# Minibinder design against small ribosomal subunit protein bS6 from Verrucomicrobiota

Target: MNKKYQTTFILDTRGYNEPVETLVEKLKGVIESAGCQIEACENLGQKTFARATDRNFPAGIYVKFDYEGPANSASIIREKLRLDRTVDRFIVIAK

Starting binder: SEQEEEERRDRANAVFLPFVEEEAMNAVRELIAAGKSPAEIEAVIENLLNQVREIAREKRSRKFMRDLRRLARRVRRRVRRALAALA

Co-folded model of the target and the binder:
């Protein structure tokens, strides 16, 4: 059965030469390819990390998605993004 | 190099835990606003902490596991206080 999820991605755009919106569209595609329906997408912009220890990466771009999908969607999304260096961190909150 | 990747991984983990706490507390506030019960909210937070614990085990870092345990205790305390304020 479908579940409701919320995921916040922290993006590392150091060396990314396209508009951030291109990366956001890629993330939409990854979520949809996992069998999910996106309900909301919010670009929260650049935020300074509260405990940044890397002086060369003090801030990242936060993008939040609300979506609905099957129980295995989190594992599919993680596998599809495993080697993507523009996605620094994310967690999947199942509501 | 392997040394550079390990150092990058350690720094990324230091960023990850404060991010988890921020997202957990944001989720708690949203679930309260949506009228979810304390039990439902606690279940969401425990599921999130379990996800982070599995990520931490894959890293095989004693420091990361220790920091995660401290974070988990702090998050649980904050959640309990937020739910108690509703009573």
């Amino acid at each position: 059965m479908n579940k409701k999820y919320q995921t916040t991605f922290i993006l590392d755009t150091r060396g990314y030469n396209e508009p951030v919106e291109t990366l956001v569209e890629k993330l939409k595609g990854v979520i949809e390819s996992a069998g999910c329906q996106i309900e909301a997408c919010e670009n929260l912009g650049q935020k300074t990390f509260a405990r940044a220890t890397d002086r060369n990466f003090p801030a990242g771009i936060y993008v939040k998605f609300d979506y609905e999908g099957p129980a295995n969607s989190a594992s599919i999304i993680r596998e599809k993004l495993r080697l993507d260096r523009t996605v620094d961190r994310f967690i999947v909150i199942a509501k | 190099s392997e040394q550079e990747e390990e150092e990058r991984r350690d720094r990324a983990n230091a960023v990850f835990l404060p991010f988890v706490e921020e997202e957990a507390m944001n989720a708690v506030r949203e679930l309260i606003a949506a009228g979810k019960s304390p039990a439902e909210i606690e279940a969401v937070i425990e599921n999130l902490l379990n996800q982070v614990r599995e990520i931490a085990r894959e890293k095989r870092s004693r420091k990361f596991m220790r920091d995660l345990r401290r974070l988990a205790r702090r998050v649980r305390r904050r959640v309990r206080r937020a739910l108690a304020a509703l009573a």

All structures and binding effects here are computed estimates that still need experimental confirmation.

## Mutant 1

Q: With the starting binder as template, are R8→E and F16→E predicted to strengthen or weaken binding?

A: To weaken it greatly, with no reliable pose. On the binder's first helix, R8 has no steady partner, while F16 rests against target R89 and I91. Putting charge against that isoleucine is the likelier problem, though neither replacement is tested alone.

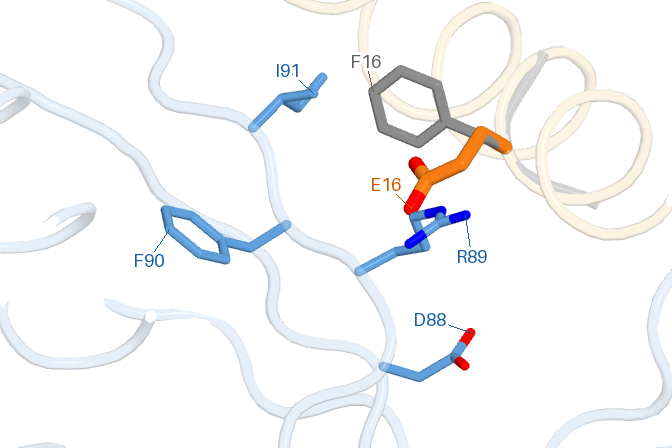
F16→E overlaid on the earlier pose near target R89 and I91, with the old side chain gray, the new one orange and target residues blue. Here and below, any dashes link polar atoms that lie close in one sampled model; a bond that most other predictions lack is treated as absent in the text.

## Mutant 2

Q: Should F19→I with L31→E bind better or worse than the template?

A: Better, by prediction. The first-helix F19 lies against target T8, I10, Y62 and R89 to I91; the smaller isoleucine keeps I10 and Y62 and reaches F49. Position 31 leaves target K95. The binder shifts, losing polar links from its E23 and E30 while its R8 pairs with target D12, so the gain may reflect the whole repositioning. This becomes the template.

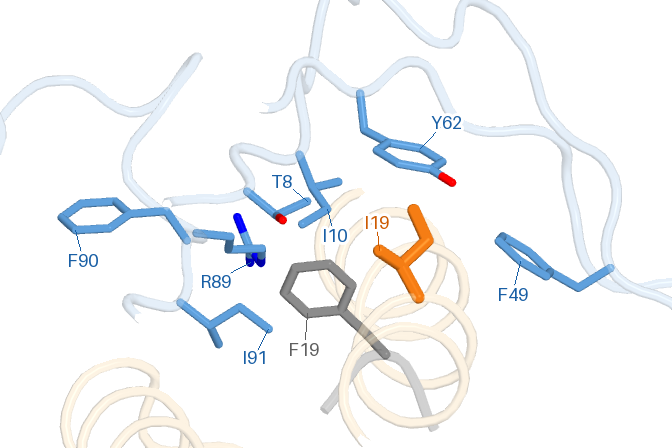
F19→I beside target I10, F49 and Y62.

## Mutant 3

Q: Are N13→Y and E22→D harmful or helpful to the complex?

A: Very harmful in the model, which finds no dependable pose. Binder N13 hydrogen-bonds to target R89, and binder E22 forms a salt bridge with target K47. Tyrosine may be too bulky for the former link, or aspartate too short for the latter.

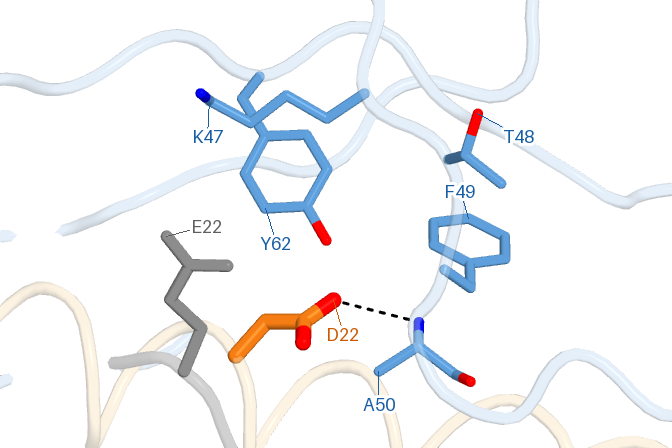
E22→D near target K47 and F49.

## Mutant 4

Q: Do A27→G and R74→Y raise or lower predicted affinity?

A: They lower it sharply, leaving the pose uncertain. Binder A27 only grazes target I93, and R74, on the third helix, has no lasting contact. The contacts explain little, although glycine could loosen the first helix.

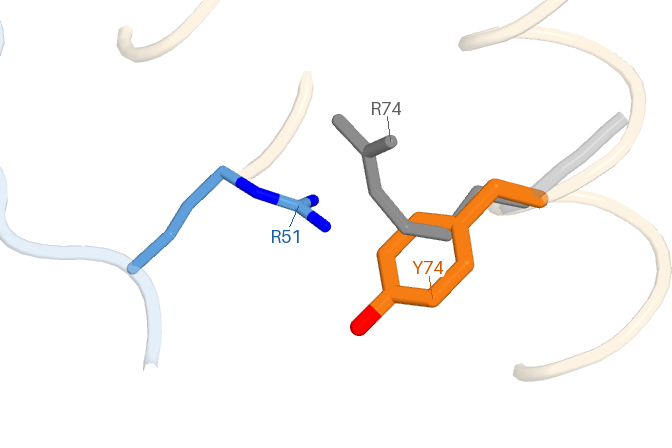
R74→Y overlaid on the earlier pose near target R51.

## Mutant 5

Q: Before ordering V15→A with F16→R, should I expect better or worse binding?

A: Much worse is predicted, with no convincing placement. Binder V15 covers target P58 and A59, and F16 covers target I10, R89 and I91. Alanine offers less nonpolar surface, and arginine brings positive charge toward R89; either could disrupt this patch.

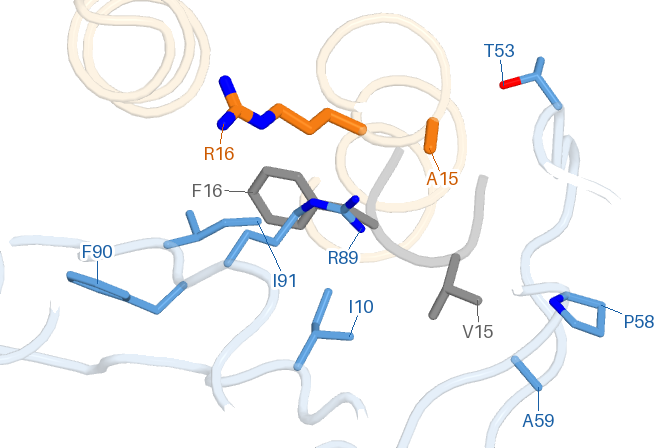
V15→A and F16→R near target I10, P58, A59, R89 and I91.

## Mutant 6

Q: Do R8→S and E21→G help or harm the modelled complex?

A: They harm it severely, and no clear pose emerges. Serine cannot reproduce the salt bridge from binder R8 to target D12. Binder E21 has no regular partner, but glycine there may destabilize the first helix.

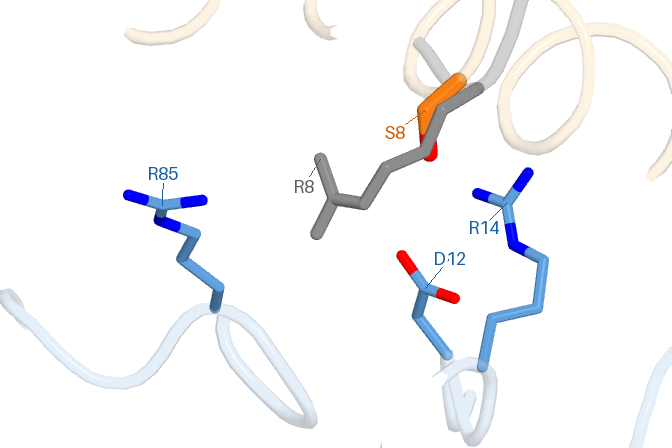
R8→S overlaid on the earlier pose near target D12, R14 and R85.

## Mutant 7

Q: Are V20→A and L48→R expected to tighten or loosen binding?

A: To loosen it greatly, with no trustworthy pose. Binder V20 just brushes target I91, whereas L48, on the second helix, sits against target I91 and I93. These nonpolar strand residues probably accommodate arginine poorly.

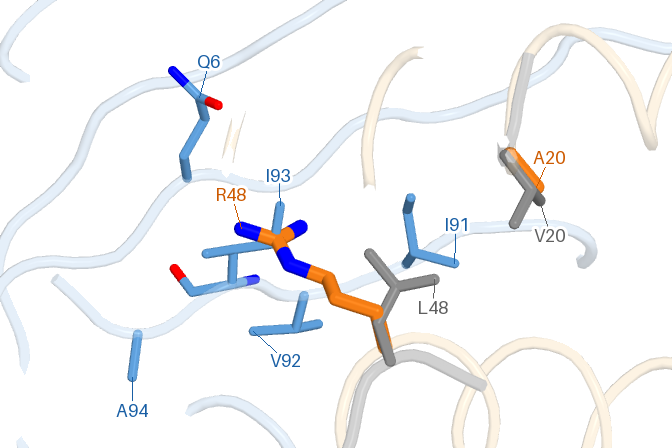
V20→A and L48→R overlaid on the earlier pose near target I91 and I93.

## Mutant 8

Q: Does R8→M with L48→F bind better or worse in the prediction?

A: Far worse, and the binder finds no settled position. Methionine lacks the charge that pairs with target D12. Phenylalanine keeps binder position 48 nonpolar, but its ring may crowd target I91 and I93.

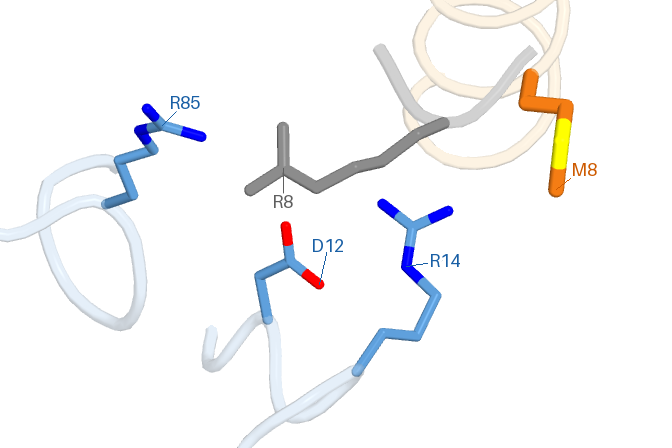
R8→M overlaid on the earlier pose near target D12, R14 and R85.

## Mutant 9

Q: Is combining E5→A and E22→D helpful or harmful?

A: Very harmful, by computation, with the placement unresolved. Binder E5 hardly meets target R85, so suspicion falls on shortening the side chain that reaches target K47. Mutant 3 shares that replacement, but neither isolates it.

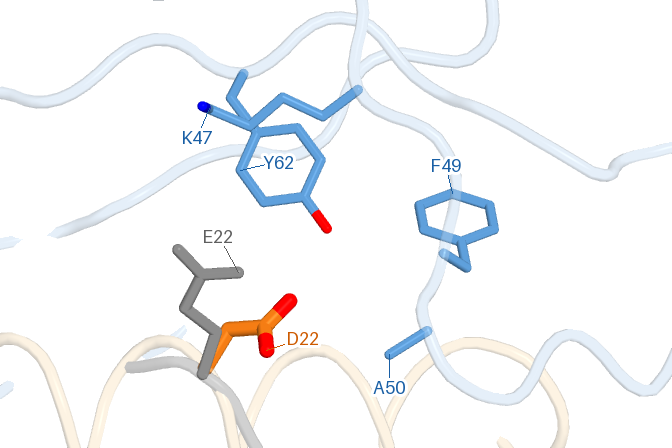
E22→D beside target K47 and Y62.

## Mutant 10

Q: Are F16→W and E22→Y predicted to strengthen or weaken binding?

A: To weaken it greatly, leaving no credible pose. Tyrosine removes the charge facing target K47, and tryptophan may not fit among target I10, R89 and I91. With mutants 1 and 5, this suggests that binder position 16 needs phenylalanine's size as well as its nonpolar character.

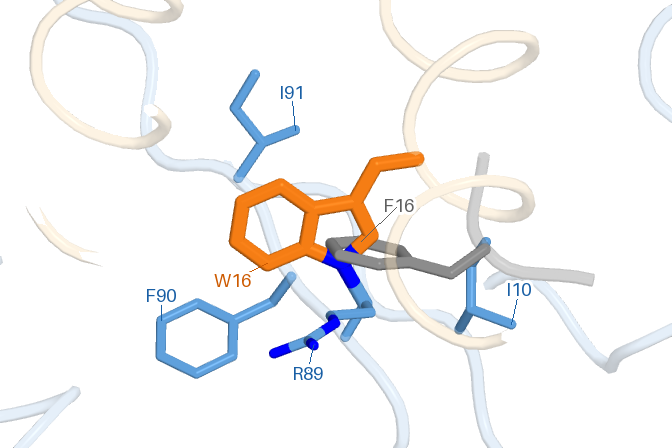
F16→W among target I10, R89 and I91.

## Mutant 11

Q: Would I55→Q with K59→E be a better or worse binder to order?

A: Much worse, the model suggests, with no firm pose. On the second helix, I55 lightly touches target R78, D88 and F90, while K59 pairs with target D88. Glutamate could suit nearby target R89, but repulsion from D88 may outweigh that.

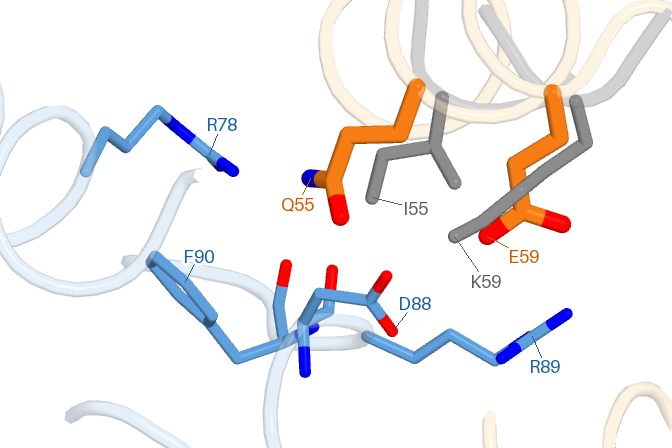
I55→Q and K59→E overlaid on the earlier pose near target R78, D88 and R89.

## Mutant 12

Q: Are E23→Q and N47→Y harmful or helpful?

A: Strongly harmful to predicted binding. Binder E23 rests on target T8 and I91 and pairs with target K64; neutral glutamine only skims T8. On the second helix, tyrosine turns a faint touch on target V92 into packing against V92 and A94. That apparently cannot offset the losses, which also include the binder's contacts with target D12 through R8 and I10 through F16.

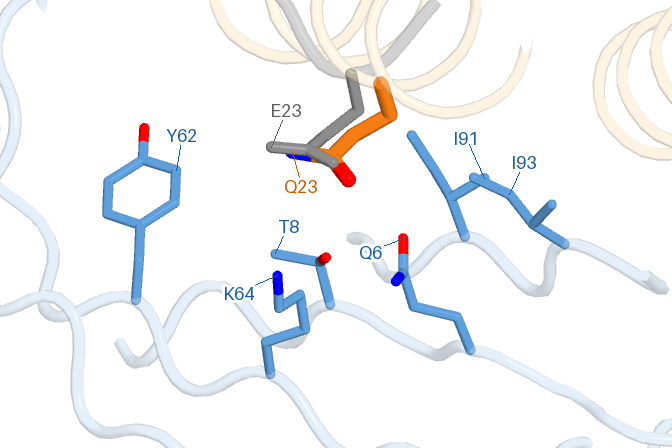
E23→Q near target T8, K64 and I91.

## Mutant 13

Q: Do I19→K and E31→L strengthen or weaken the computed interaction?

A: They strengthen it greatly. Lysine keeps target Y62, gives up I10 and F49, and approaches the like-charged K64, while the restored leucine meets target K95. The binder shifts: its E5 pairs with target R14 and its I55 packs against target R89. Its salt bridges to target D12 and K47 disappear, so neither seems essential. The new pose may explain more than lysine's own contacts. This becomes the template, differing from the start only by F19→K.

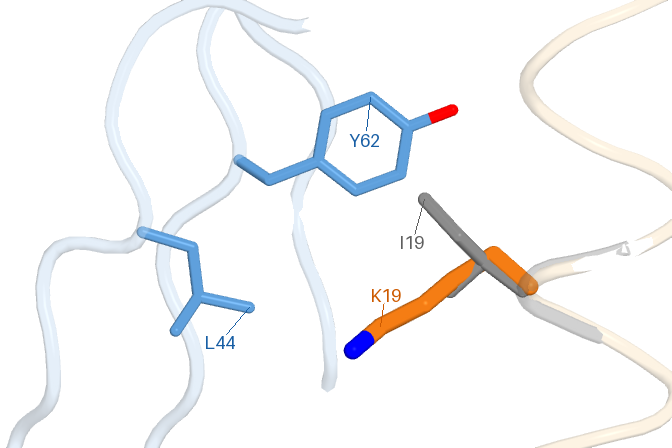
I19→K near target L44 and Y62, with the old binder overlaid on the new pose.

## Mutant 14

Q: Is Q3→E with A12→E expected to bind better or worse?

A: Neither; predicted binding is about the same. Binder position 3 stays out of contact. Binder A12 touches target A59, whereas glutamate reaches target I10 and hydrogen-bonds to Y62 and the G60 backbone. The cost of shedding water from its charge may cancel those gains. The template is unchanged.

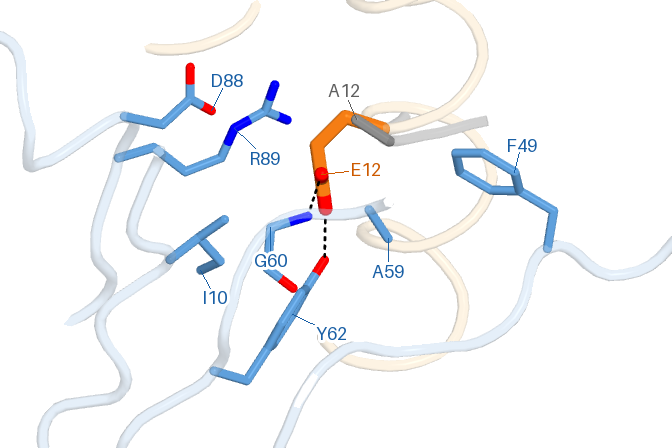
A12→E near target I10, A59, G60 and Y62.

## Mutant 15

Q: Do A12→E and K19→F help or harm the complex?

A: They do great harm in the prediction. The binder shifts, and its F19 lies against target T8, I10, Y62, F90 and I91, much as at the start. Its E12 now only grazes target R89, and the links from binder E5 to target R14 and binder N13 to target R89 vanish. Broader packing at position 19 apparently cannot compensate.

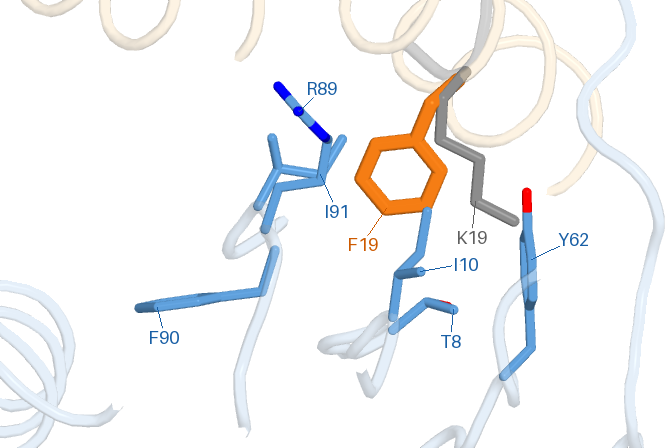
K19→F near target T8, I10, Y62 and I91, with the old binder overlaid on the new pose.

## Mutant 16

Q: Are R9→E and K19→F predicted to strengthen or weaken binding?

A: To strengthen it. The pose holds, and phenylalanine replaces a charge near target K64 with packing against target T8, L44, K47 and Y62. Binder position 9, on the first helix, has no steady contact before or after. Given mutant 15, the ring's value seems to depend on the pose. This becomes the template.

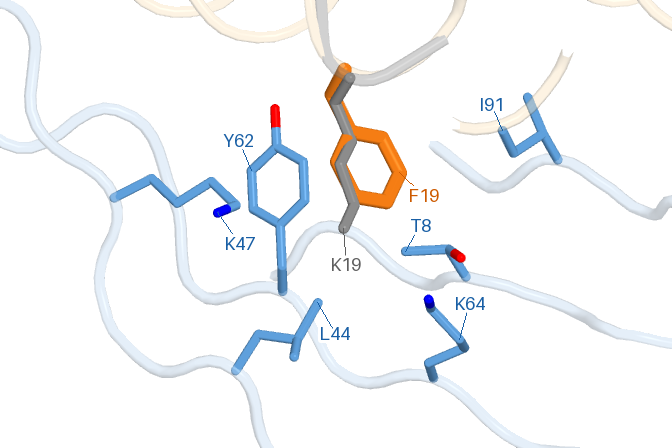
K19→F among target T8, L44, K47 and Y62.

## Mutant 17

Q: Should E5→Y with N13→K bind better or worse than the template?

A: Far worse, by prediction. Binder E5 loses its salt bridge to target R14, binder N13 loses its hydrogen bond to target R89, and neither new residue finds a partner. The binder shifts, and its R11 and A14 leave target F49. Those polar links plausibly help hold the helix in place.

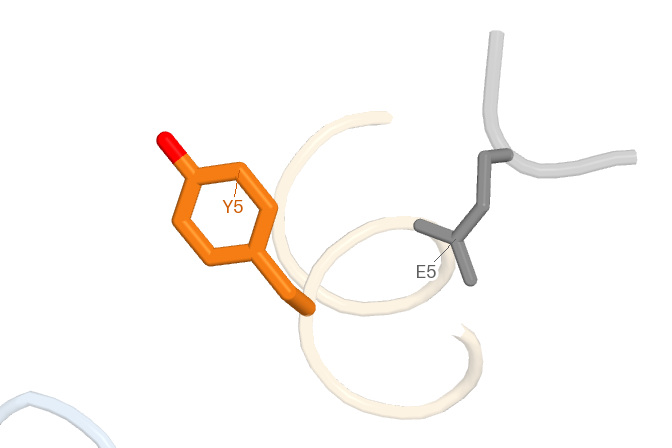
E5→Y, with the old binder overlaid on the new pose and no target residue close enough to draw.

## What the predictions favor

The best design is mutant 16: SEQEEEEREDRANAVFLPFVEEEAMNAVRELIAAGKSPAEIEAVIENLLNQVREIAREKRSRKFMRDLRRLARRVRRRVRRALAALA

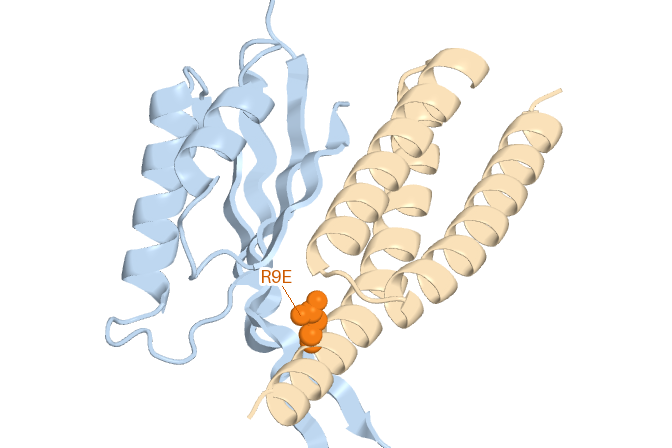
The final complex, with the target pale blue, the binder pale orange and the side chain that differs from the start as orange spheres.

Its predicted binding is far better than the starting binder's, yet it differs only by R9→E. Direct contacts do not explain this; less positive charge near an arginine-rich target surface may favor the new pose.

The predictions favor nonpolar side chains over the target's strands: binder V15 against F49, F16 against I10 and I91, F19 against T8, L44 and Y62, and L48 against I91 and I93. Position 19 also accepts isoleucine or lysine, with changes of pose.

Around that core, they favor binder glutamates at 5, 23 and 30, facing target R14, K64 and K95. Binder N13 hydrogen-bonds to target R89, Q51 to the target's V92 backbone, and K59 pairs with target D88.

They disfavor charge or extra bulk at binder positions 16 and 48, glycine in the first helix, and removal of the polar links at 5, 13, 23 and 59. Because those replacements all come in pairs, each individual warning remains an inference.